Client: Which surface of the target does this binder cover?

Consultant: A largely hydrophobic face of a winged helix-turn-helix domain-containing protein from Lachnospiraceae, formed by helices, a strand and nearby loops. The structures and binding outcomes here all come from computation, not measurement.

Client: The target sequence is MPVHLASQFFTLLYLFQHLSWVLSQSAIYEAVWKEPGDKCGSAVVNVVSQIRRKIGDEYIETVVGSGYRFAG

The starting design, a 90-residue minibinder, is QSLKERIKKGPVSPKFKAAYFSFAILRDELNDPNVSFDPPAQQKAIRDFFKEVFAHLKKQAPKHPKLAKEFAKEAKELQRKFEEYVKEHQ

Computed backbone of the complex, before any changes:
Amino acid sequence: MPVHLASQFFTLLYLFQHLSWVLSQSAIYEAVWKEPGDKCGSAVVNVVSQIRRKIGDEYIETVVGSGYRFAG
Amino acid sequence: QSLKERIKKGPVSPKFKAAYFSFAILRDELNDPNVSFDPPAQQKAIRDFFKEVFAHLKKQAPKHPKLAKEFAKEAKELQRKFEEYVKEHQ
Repeated sequence: MPVHLASQFFTLLYLFQHLSWVLSQSAIYEAVWKEPGDKCGSAVVNVVSQIRRKIGDEYIETVVGSGYRFAG
Repeated sequence: QSLKERIKKGPVSPKFKAAYFSFAILRDELNDPNVSFDPPAQQKAIRDFFKEVFAHLKKQAPKHPKLAKEFAKEAKELQRKFEEYVKEHQ
């Protein structure tokens, strides 16, 4: 019965729609999961890791203390 | 060499690469039976994504005709699969 959100696609899409913007984990979580960002936990970190495994490390930049952006 | 690798290594723009990677991840998740695309807002966002992809590929085709044509073919196939999903989950 549990059905998973298409979190990888919508996370990458959100970063792509805001090229050059650093987007916090909370902002990504709210935009993609449609839930308050304080419920994020490790969800965004895990999804970004999954995306990087598929496309390589060079396209999502971690900005320490701030969040993520699409590097390119 | 796969289309993915040719796009990664090719002289295409970052936007072209981002469009392809977003498309490839959508394809993986659409093929995953545990992932839902039932919310109408998500379906609209996916339709808008396809529109943006085809517009971009039309714009890029003069510079990258083989890559744009191959990507467009794959994107058209996935678009049809996505619309079949929507029909089945109405």

In the binder's second helix, S22 only grazes the target's F9, L12 and F16. What does S22F do?

Consultant: It is predicted to diminish binding sharply. The ring packs against all three and L13, but the binder's K4 and K8 lose their hydrogen bonds to the target backbone. It probably props the surfaces apart.

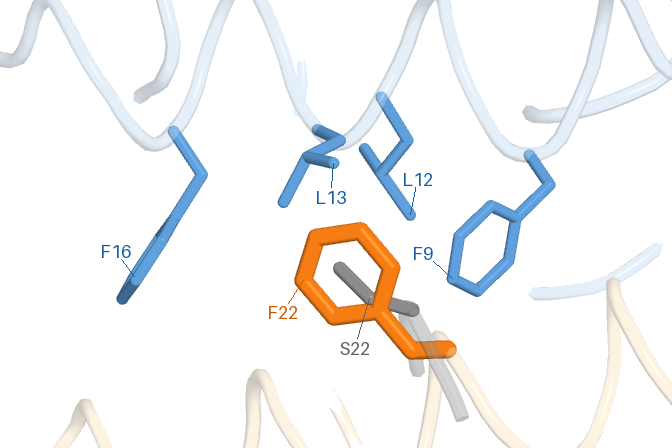
S22F beside the target's F9, L12, L13 and F16, with the old side chain gray, the new one orange and target residues blue. Only one of the repeated predictions is pictured each time, with dashes for its possible hydrogen bonds; a bond that most other predictions lack is treated as absent in the text.

Client: And K59E, in the binder's third helix, where the lysine has no steady target contact?

Consultant: Predicted binding is essentially unchanged. The glutamate makes no lasting contact either, so the charge here seems unimportant. K59 stays.

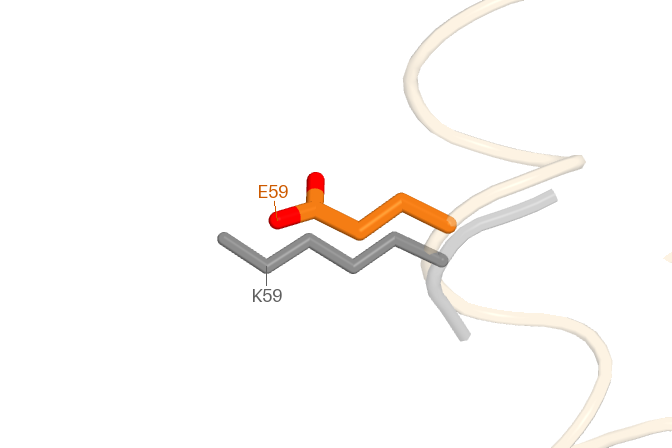
K59E, with no target residue near enough to draw.

Client: The binder's second-helix E29 rests on the target's A6 and Q8 and hydrogen-bonds to the backbone of S7, Q8 and F9. What about E29L?

Consultant: That variant is less likely to bind, by the model. Leucine touches A6 and F9, but the hydrogen bonds go, as does the salt bridge from the binder's D28 to the target's K54. Glutamate probably caps the exposed backbone NH groups at the start of the target helix, which leucine cannot do.

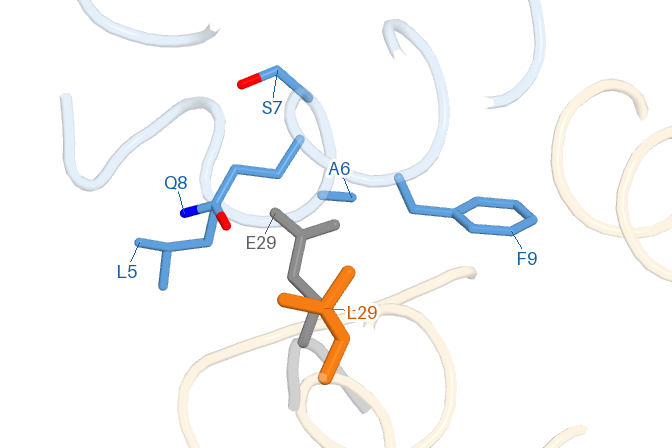
E29L beside target residues L5 through F9.

Client: Q42, in the binder's third helix, lies against the target's F10. How does Q42L fare?

Consultant: The replacement is predicted to diminish binding greatly. Leucine keeps F10 and adds the target's L5, so the contacts leave the drop unexplained.

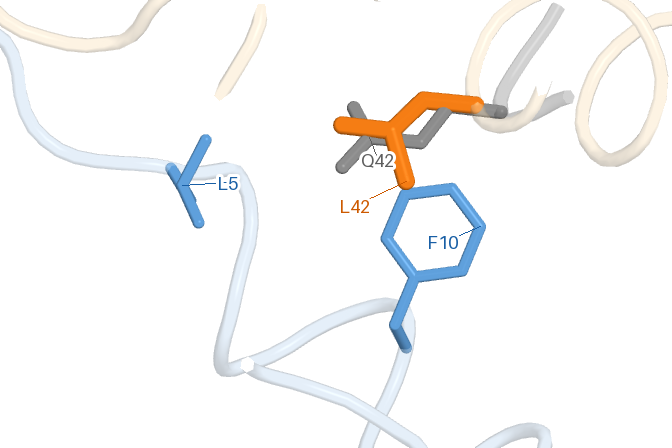
Q42L with the target's L5 and F10.

Client: V35, in a binder loop, sits on the target's A6. What happens with V35Q?

Consultant: By the model, it is less likely to bind. Glutamine hydrogen-bonds to the backbone of A6, but the binder's N34 loses its backbone hydrogen bond with the target's H4, and its S36 leaves the target's V3. Compact valine may hold the loop in better register.

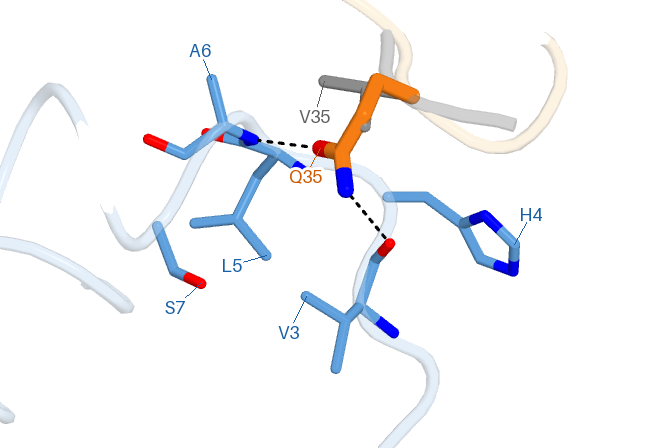
V35Q beside target residues V3 through S7.

Client: In the binder's first helix, K4 hydrogen-bonds to the backbone of the target's K54. What about K4M?

Consultant: This is predicted to boost binding, and the variant becomes the current lead. Methionine only brushes K54, while the binder's F21 gains contact with the target's F70. Removing a positive charge near K54 may let the binder settle better.

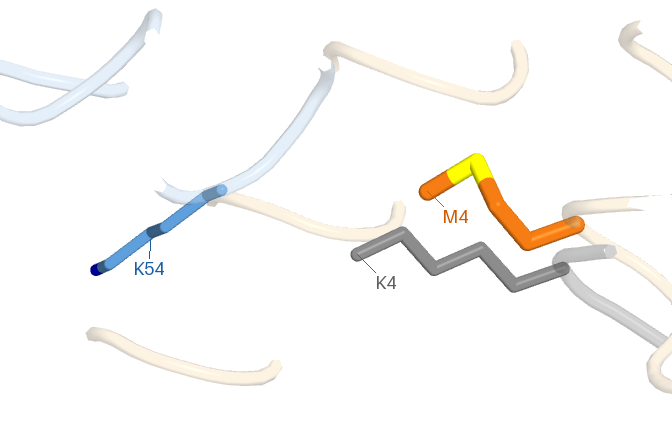
K4M next to the target's K54.

Client: A turn along, the binder's K8 hydrogen-bonds to the backbone of the target's I55 and lies against Y59. What does K8F do?

Consultant: It is far less likely to bind than the current lead, by the model. The ring meets the target's E58 and Y59 but cannot make the hydrogen bond, which may be the main cost. The binder's F21 also leaves F70.

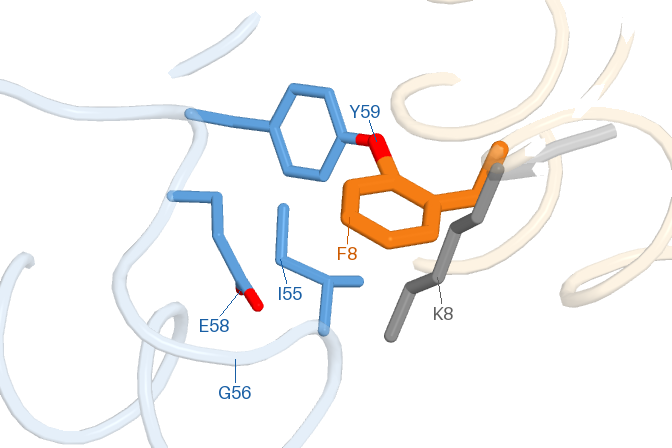
K8F with the target's I55, G56, E58 and Y59.

Client: And K8E, reversing the charge at that contact with I55 and Y59?

Consultant: It is predicted to diminish binding heavily. Glutamate still touches Y59, but it cannot donate a hydrogen bond to I55, and it sits near the target's E58, which probably repels it.

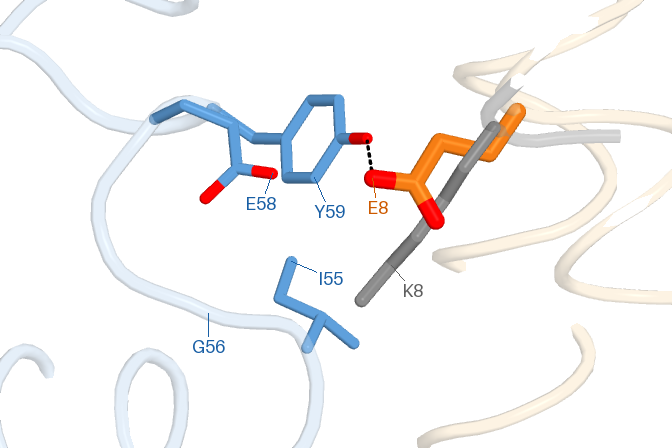
K8E with the target's I55, G56, E58 and Y59.

Client: The binder's second-helix L26 packs against the target's F9. How about L26K?

Consultant: The model makes that variant much less likely to bind. Lysine still reaches F9, but probably brings a charge into a greasy spot. The binder's N34 also loses its backbone bond to the target's H4.

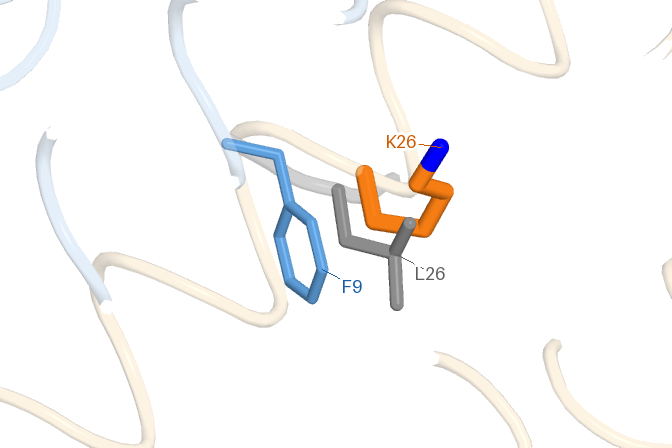
L26K against the target's F9.

Client: A18, earlier in that helix, touches the target's F16 and F70. What does A18Q give?

Consultant: About the same predicted binding, so it is not adopted. Glutamine meets both rings, while the binder's P14 and K15 lose contact with the target's G72 and F16, respectively. There seems to be room, but no net reward for a polar group.

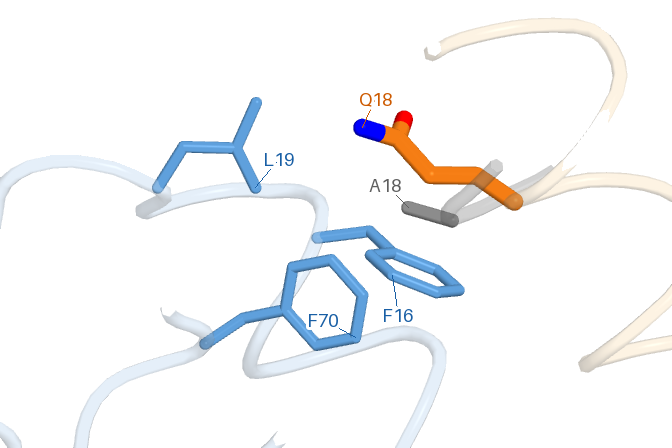
A18Q with the target's F16, L19 and F70.

Client: What about K8V, in place of the lysine that reaches the target's I55 and Y59?

Consultant: Binding is predicted to diminish steeply. Valine scarcely reaches Y59 and offers no hydrogen bond, so it appears to lack both the length and the polar tip.

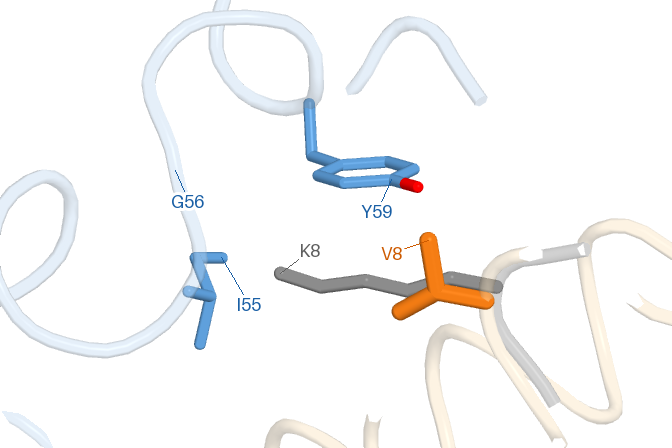
K8V with the target's I55, G56 and Y59.

Client: And A18Y, where the alanine meets the target's F16 and F70?

Consultant: It is about as likely to bind as the current lead, by the model, so alanine stays. Tyrosine adds the target's L12 and L13, but the binder's F21, I25 and F49 each give up a contact. Its bulk may cost as much as it gains.

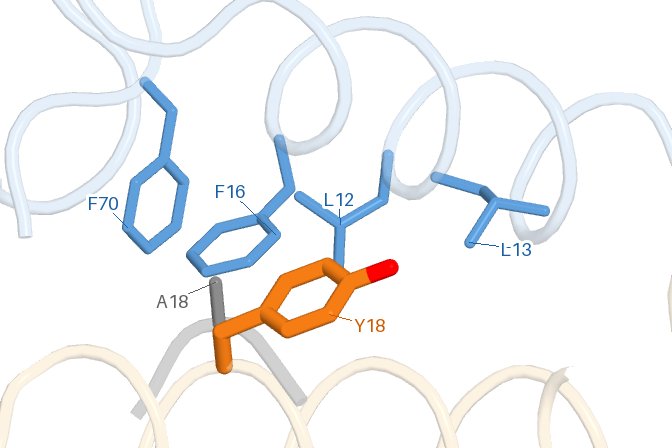
A18Y with the target's L12, L13, F16 and F70.

Client: What does L26E do to the leucine's contact with the target's F9?

Consultant: The variant is far less likely to bind, by the model. Glutamate still touches F9, but with both charges faring badly, the likely problem is shielding a charged group from water.

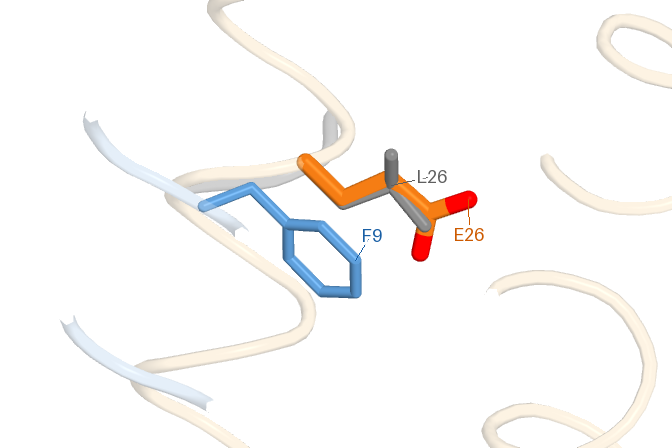
L26E against the target's F9.

Client: And L26S, a small, neutral replacement beside the same F9?

Consultant: That is also predicted to diminish binding greatly. Serine touches F9, but the binder's S22 slips off that ring and its I25 leaves the target's I55. Avoiding charge is evidently not enough, and the site seems to need hydrophobic bulk.

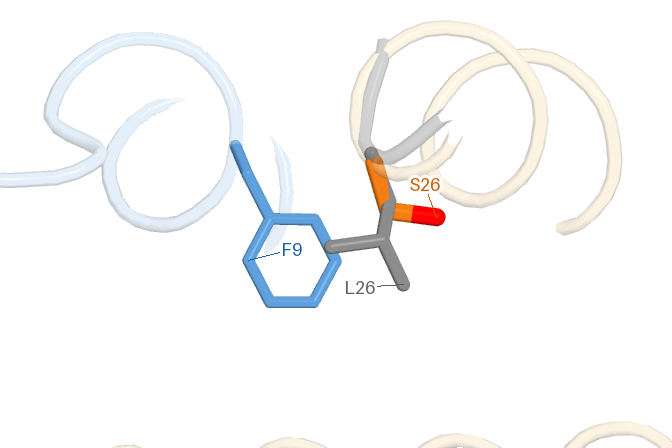
L26S against the target's F9.

Client: Methionine is nearly as long as lysine. How does K8M fare at the contact with the target's I55 and Y59?

Consultant: By the model, it is much less likely to bind. Methionine only skims the target's E58 and Y59. Every replacement here loses the bond to I55, which suggests that lysine's amino group matters beyond its reach.

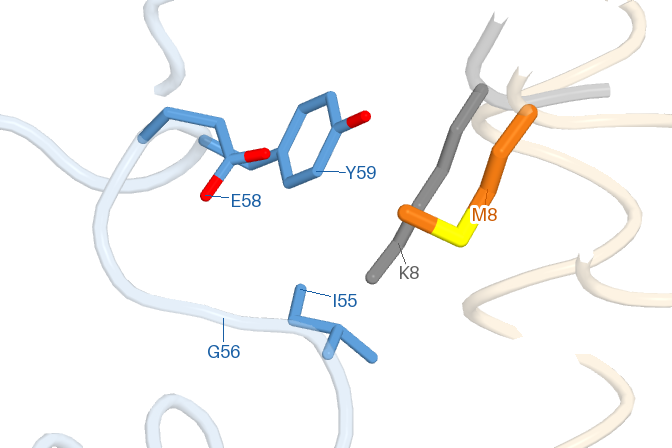
K8M with the target's I55, G56, E58 and Y59.

Client: What about A18L, again at the alanine facing the target's F16 and F70?

Consultant: It is predicted to boost binding, so it joins K4M in the current lead. Leucine keeps both rings and adds the target's L15, while the binder's P14 gains F70 and its E52 gains F16, though a few contacts elsewhere lapse. It probably fills the space without glutamine's polarity or tyrosine's bulk.

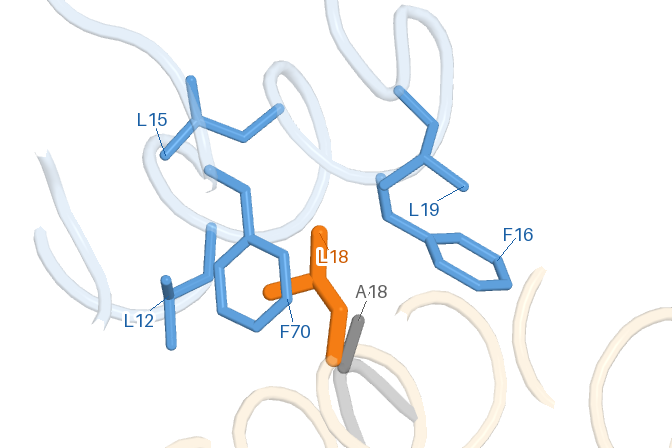
A18L with the target's L12, L15, F16, L19 and F70.

Client: The binder's second-helix I25 now nestles among the target's Q8, F9, L12 and K54. What does I25L do?

Consultant: That variant is less likely to bind, by the model. Leucine keeps those partners and adds I51, but the binder's L18 shifts from the target's L15 to L12. The altered branching may unsettle neighboring packing.

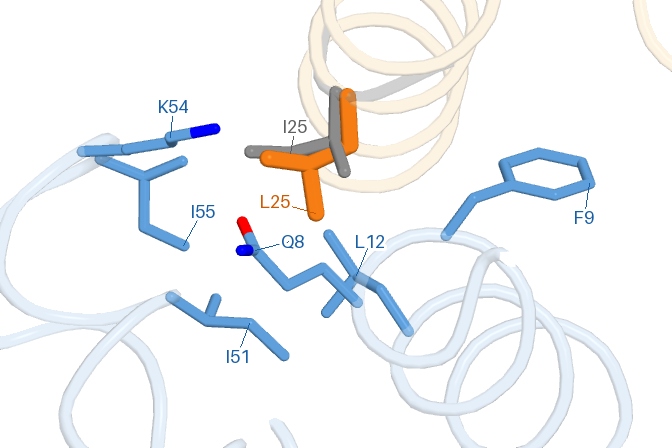
I25L with the target's Q8, F9, L12, I51, K54 and I55.

Client: E29 in the current lead touches the target's A6 and Q8 and bonds to the backbone of Q8 and F9. How about E29R?

Consultant: It is predicted to diminish binding. Arginine merely brushes the target's L5 and A6, and the binder's N34 and S36 both lose their backbone bonds to H4. Like leucine, it cannot accept the hydrogen bonds that glutamate does, which probably explains both results.

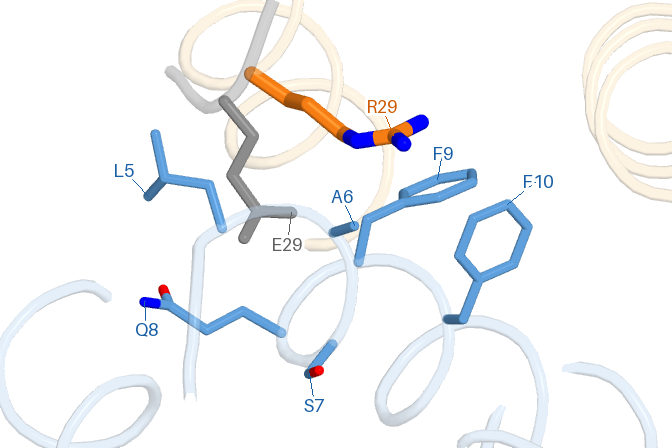
E29R beside target residues L5 through F10.

Client: And L18V, shortening the leucine that contacts the target's L15, F16 and F70?

Consultant: The model makes it far less likely to bind, so leucine stays. Valine keeps the rings but trades L15 for L12. Its shorter reach, and branching that suits a helix poorly, may both contribute.

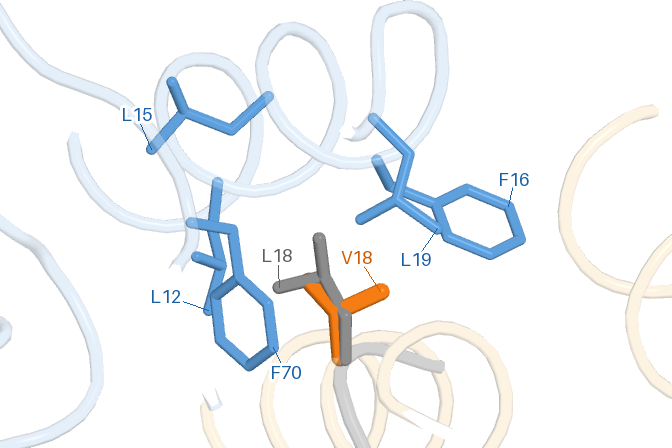
L18V with the target's L12, L15, F16, L19 and F70.

Client: Which design is best overall?

Consultant: The one carrying K4M and A18L. By the model, it is far more likely to bind than the starting design, and its interface is predicted with confidence. Its sequence is QSLMERIKKGPVSPKFKLAYFSFAILRDELNDPNVSFDPPAQQKAIRDFFKEVFAHLKKQAPKHPKLAKEFAKEAKELQRKFEEYVKEHQ

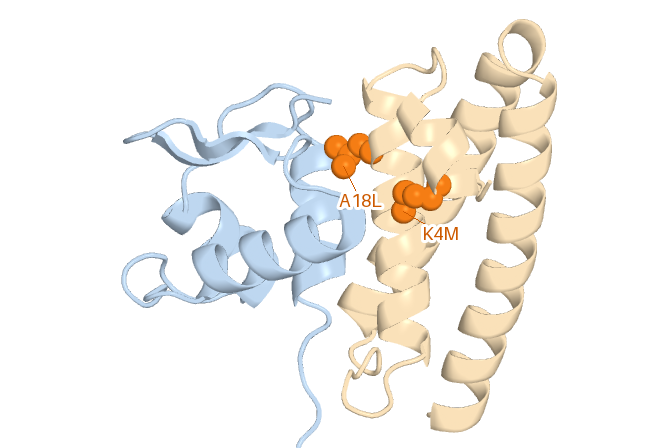
The whole final complex, with the target pale blue, the binder pale orange and the side chains that differ from the start as orange spheres.

Client: So what does this target want from a binder?

Consultant: The predictions favor a fitted hydrophobic core. The binder's L18 covers the target's L15, F16 and F70, its I25 and L26 meet F9, and a small residue at binder position 22 leaves room between them. The binder's F21, I46 and F49 extend that packing, though no variant tests them.

Around the core, they favor lysine at binder position 8 for the backbone of the target's I55, and glutamate at 29 for the backbone of Q8 and F9. They also prefer methionine to lysine at 4, glutamine to leucine at 42, and valine to glutamine at 35, in the loop that pairs with the target's H4.

They argue against a large ring at 22, charged or small polar residues at 26, valine at 18, leucine at 25, and giving up the hydrogen bonds at 8 or 29. Extra contacts alone are a poor guide, since several variants add them and are still predicted to bind less well.